Student: Which surface of the target, a stage 0 sporulation protein A homolog from Peptococcaceae, does this nanobody cover?

The target is: MARIAIVEDFPAIRELYKYALEPMQAVIQDYPTGSEAIKQLPDFGPDLLILDHRLPDMTGNAIIEHLPQIQSIPIIVISGYLDPEILPRYESLGVSKILAKPIDLALLLEQVSQLLNSAAPS

The starting nanobody is: QVQLVESGGGLVQAGGSLRLSCAASGSTDLIFAVGWYRQAPGKERELVAAIFLQVNYTYYADSVKGRFTISRDNAKNTVYLQMNSLKPEDTAVYYCAAYLTGSEDDYWGQGTQVTVSS

Tutor: Numbering each chain sequentially, it covers the target's helical face from Pro11 to Tyr19, nearby Leu105, and loops bearing Phe10, Arg54, Gly80, Tyr81 and Pro102. All structures and outcomes here come from computation, not experiment.

Student: True or false: the variant with F32Y, Y57F and E104D is predicted to outperform the starting design.

Tutor: True, so it becomes the template, the design we build on. In CDR1, Tyr32 keeps the target's Pro102 but loses Ile13. In CDR2, Phe57 adds Glu15 to its partners Leu16 and Tyr19. In CDR3, the shorter Asp104 gives up a hydrogen bond to Ser79 but escapes the target's Asp52, possibly easing repulsion. No single mutation can take the credit.

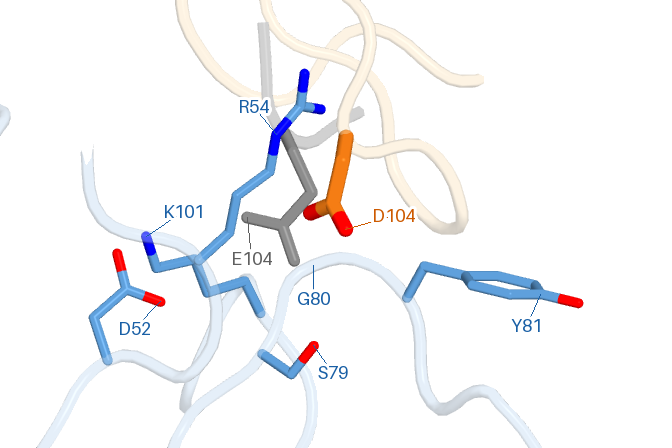
E104D near the target's Asp52, Arg54 and Gly80, with the old side chain gray, the new one orange and target residues blue. The close-ups each come from a single predicted structure, whose polar contacts are dashed; a bond that most other predictions lack is treated as absent in the text.

Student: Is the T101W variant predicted to bind worse than the template?

Tutor: Yes. Tryptophan meets the target's Pro102 as threonine does, but the binder's Ser103 loses a backbone hydrogen bond to Gly80, and its Tyr59 leaves Pro11. The bulky ring may displace the loop.

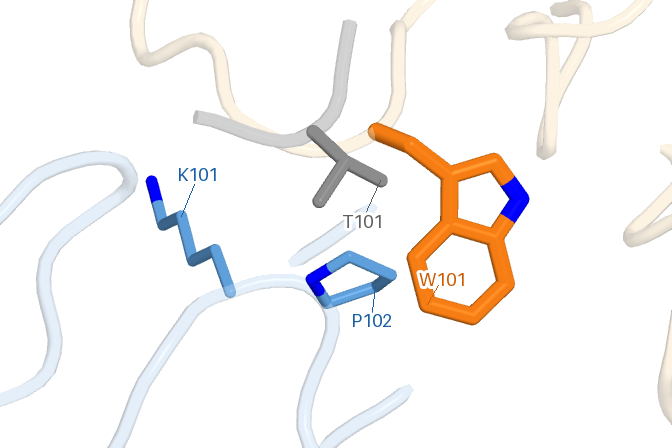
T101W beside the target's Lys101 and Pro102.

Student: What does T101P do to the modelled strength of the complex?

Tutor: Nothing notable, so threonine stays. Proline touches the target's Lys101 as well as Pro102, but the binder shifts, trading contacts elsewhere with no apparent net gain.

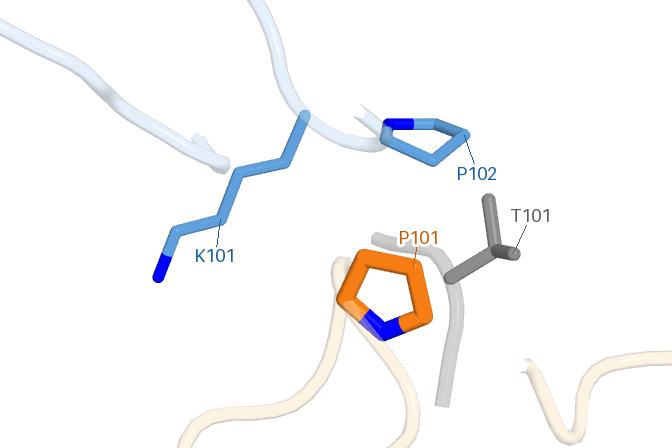
T101P by the target's Lys101 and Pro102, with the old binder laid onto the new pose.

Student: True or false: F57L is expected to beat the template.

Tutor: False, it falls far short. Phenylalanine spans the target's Glu15, Leu16 and Tyr19, whereas leucine reaches only Tyr19. Both are hydrophobic, so the ring's breadth probably matters.

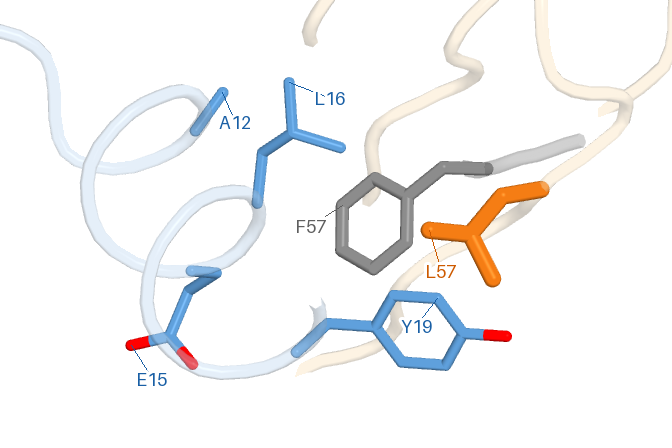
F57L facing the target's Glu15, Leu16 and Tyr19.

Student: Is Y99R worse in predicted binding?

Tutor: No, it is better and joins the template. This CDR3 arginine lies against the target's Phe10, as tyrosine does. Arginine can pair well with aromatic rings, but it also brings a like charge near the target's Lys101, so the contacts don't readily explain the gain.

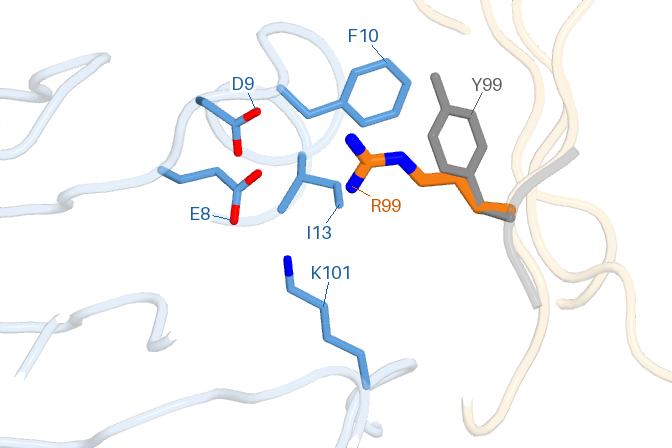
Y99R near the target's Asp9, Phe10 and Lys101.

Student: What do N56P, Y59W and T101P together do to the computed complex?

Tutor: They weaken it and are dropped. Position 56 has no steady contact either way. Trp59 keeps the target's Ala12 and Glu15 but loses Pro11, and Pro101 only grazes Pro102 and its surroundings. The binder's Asp104 also stops resting on Gly80. Any of these losses could contribute.

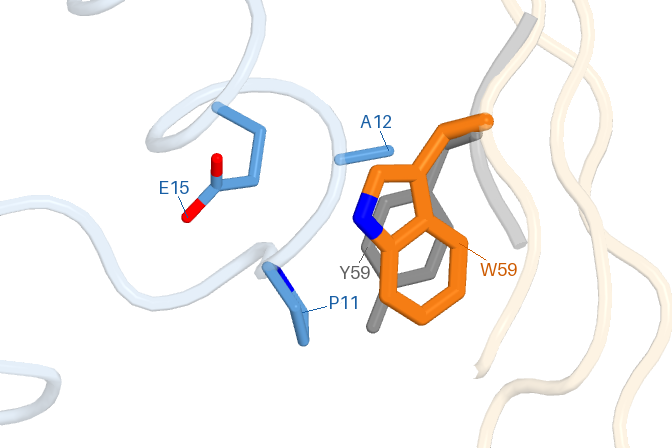
Y59W against the target's Pro11, Ala12 and Glu15.

Student: True or false: Y32P with F52L and S103F would outperform the template in the model.

Tutor: False, it does far worse. Pro32 lets go of the target's Pro102, Leu52 in CDR2 loses Ile13, and Phe103 finds no steady partner where serine brushes Gly80. The binder's Asp104 loses its hydrogen bond to Gly80. A new salt bridge from Arg99 to the target's Asp9 apparently cannot compensate.

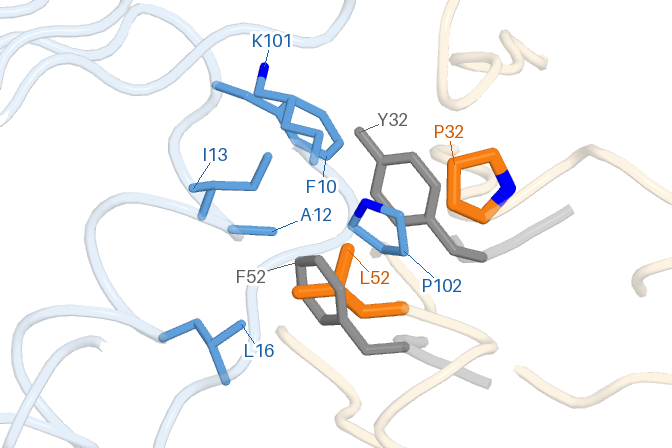
F52L and Y32P near the target's Ile13, Leu16 and Pro102.

Student: With Arg99 in the template, is F57L predicted to be worse?

Tutor: Yes, far worse. The placement of this variant is too uncertain to describe leucine's contacts, but the result again suggests that the target's helix favors a ring here.

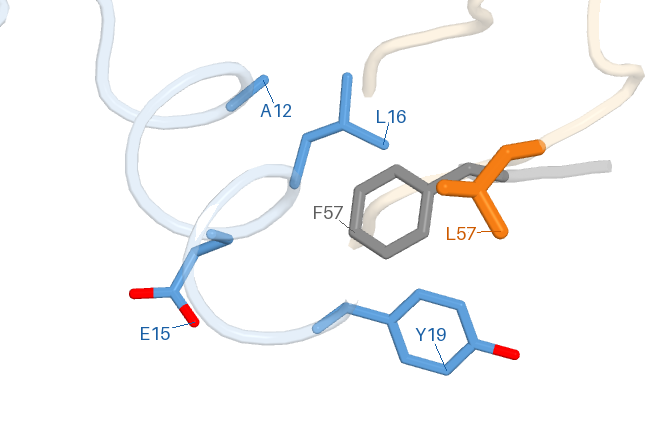
F57L with the target's Glu15, Leu16 and Tyr19.

Student: What do V55W, Y59V and R99Y do to predicted binding?

Tutor: They weaken it greatly. Trp55 adds the target's Ile103 to the Leu105 that valine touches, but Val59 loses Pro11 and Ala12, keeping only Glu15. Tyr99 still meets Phe10, though it undoes an earlier gain. The smaller residue at 59 is a plausible culprit, but the blame cannot be divided.

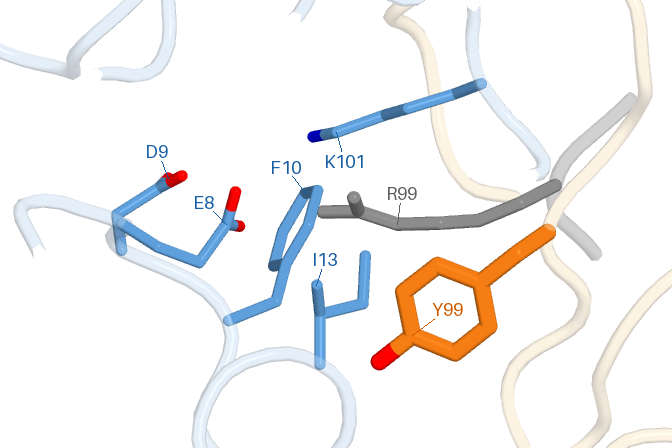
R99Y near the target's Asp9, Phe10 and Lys101.

Student: True or false: Y59W alone is expected to outperform the template.

Tutor: False, the two tie, and tyrosine stays. Tryptophan covers the same target residues, Pro11, Ala12 and Glu15, so either ring seems adequate.

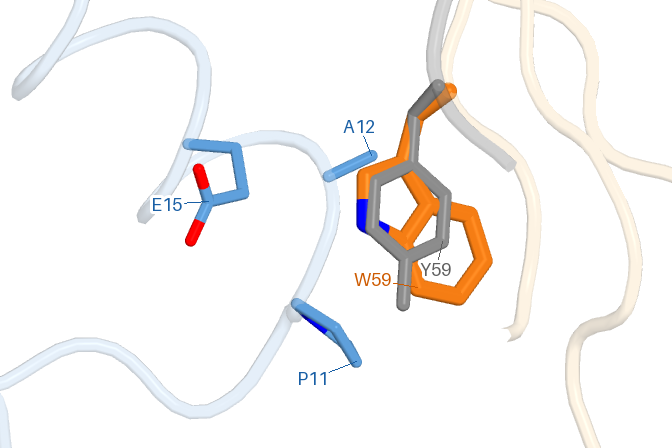
Y59W beside the target's Pro11, Ala12 and Glu15.

Student: Is the Q54N variant a worse binder in the model?

Tutor: No, it is equivalent and is not kept. This CDR2 glutamine has no steady partner, and asparagine merely brushes the target's Pro102.

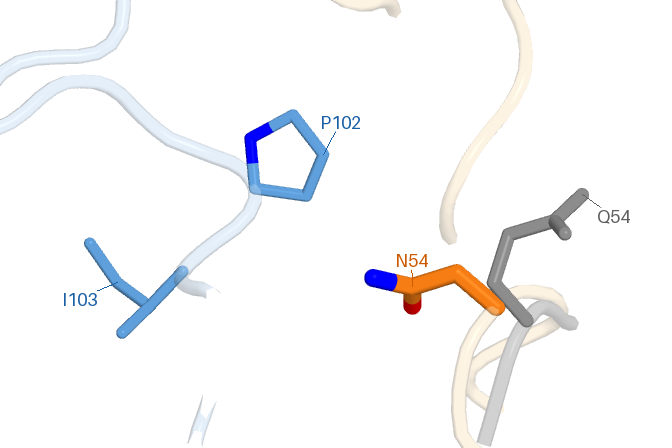
Q54N near the target's Pro102 and Ile103.

Student: What does Y59Q do to the complex's computed strength?

Tutor: It weakens it sharply. Glutamine retains the target's Ala12 and Glu15 but misses Pro11. A flexible, polar side chain probably covers this end of the helix less well than a flat ring.

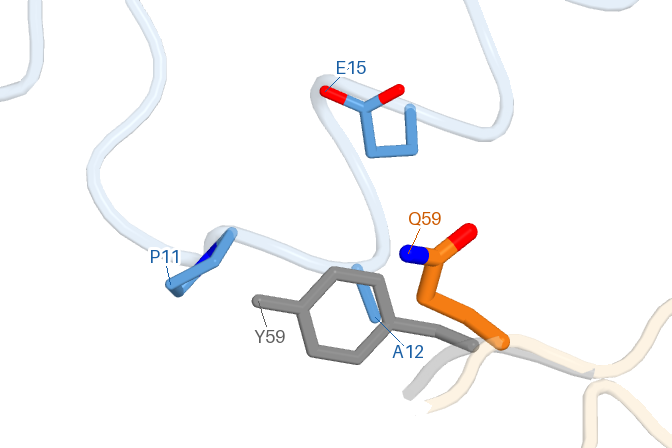
Y59Q facing the target's Pro11, Ala12 and Glu15.

Student: True or false: T101I is predicted to beat the template.

Tutor: False, they are level, so threonine remains. Isoleucine rests on the target's Pro102 just as threonine does, suggesting that the hydroxyl is dispensable.

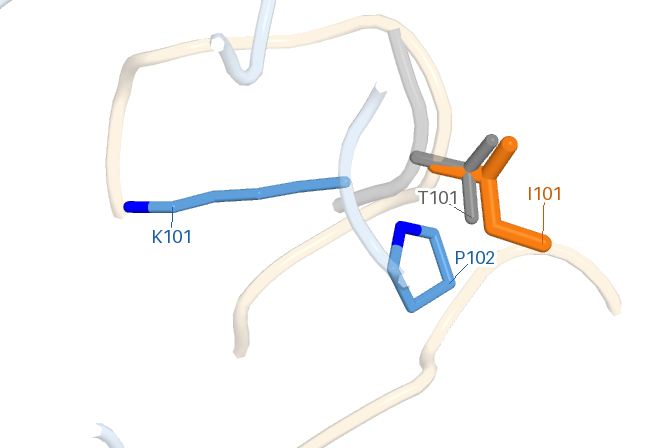
T101I next to the target's Lys101 and Pro102.

Student: Is D106P expected to bind worse?

Tutor: No, it is better and enters the template. Neither residue steadily touches the target, but the binder's Arg99 is no longer close to the target's Lys101. Proline may reshape or stiffen CDR3 and so relieve that repulsion, though this is inference.

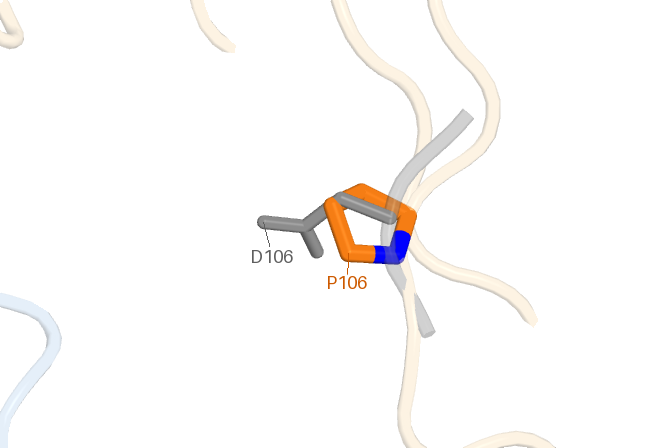
D106P, with no target residue close enough to draw.

Student: With Pro106 present, what does Y59W do to modelled binding?

Tutor: Nothing notable, and it is set aside. Both rings cover the target's Pro11, Ala12 and Glu15, so the extra size finds no new partner.

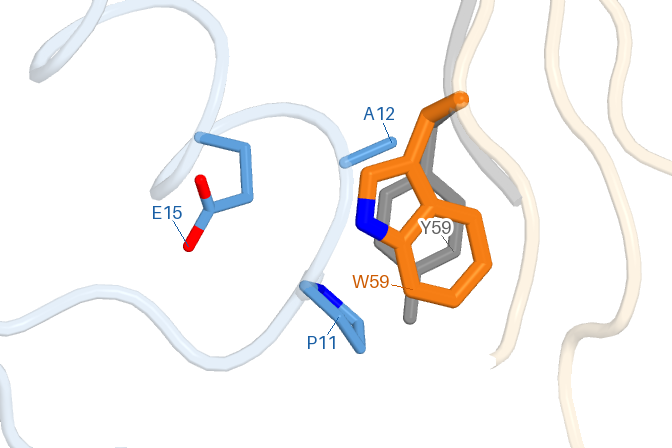
Y59W alongside the target's Pro11, Ala12 and Glu15.

Student: True or false: Q54N is predicted to outperform this template.

Tutor: False, they tie, and glutamine stays. Neither amide makes steady contact with the target, which likely explains the indifference.

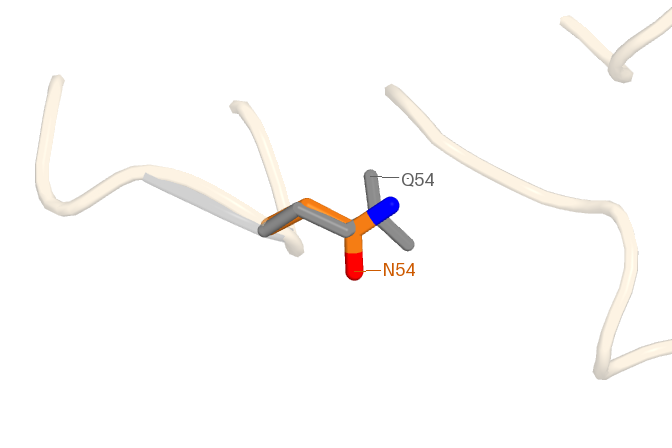
Q54N, with no target residue within drawing range.

Student: Which design is best overall?

Tutor: The one carrying F32Y, Y57F, Y99R, E104D and D106P. It is predicted to bind far better than the start, with a confidently modelled interface.

Its sequence is: QVQLVESGGGLVQAGGSLRLSCAASGSTDLIYAVGWYRQAPGKERELVAAIFLQVNFTYYADSVKGRFTISRDNAKNTVYLQMNSLKPEDTAVYYCAARLTGSDDPYWGQGTQVTVSS

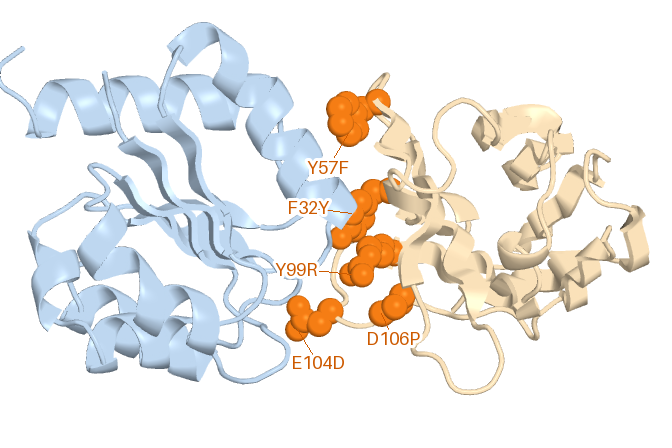
The whole final complex, with the target pale blue, the binder pale orange and side chains that differ from the start as orange spheres.

Student: So what does this target want from a binder?

Tutor: The predictions favor aromatic cover for its helix: binder Phe57 over Glu15, Leu16 and Tyr19, and tyrosine or tryptophan at 59 over Pro11, Ala12 and Glu15. Phe52 spans Phe10, Ala12, Ile13 and Leu16, although it is never changed alone. Framework Leu47 adds packing on Phe10 and Pro11, Val55 on Leu105, and Tyr32 on Pro102.

In CDR3, they favor Arg99 against the target's Phe10, a modestly sized residue at 101 against Pro102, and proline at 106. The best design's Asp104 forms a salt bridge with the target's Arg54 and hydrogen bonds to the backbone of Gly80 and Tyr81, though its own contribution is not isolated. The clearest things to avoid are leucine at 57, glutamine at 59 and tryptophan at 101.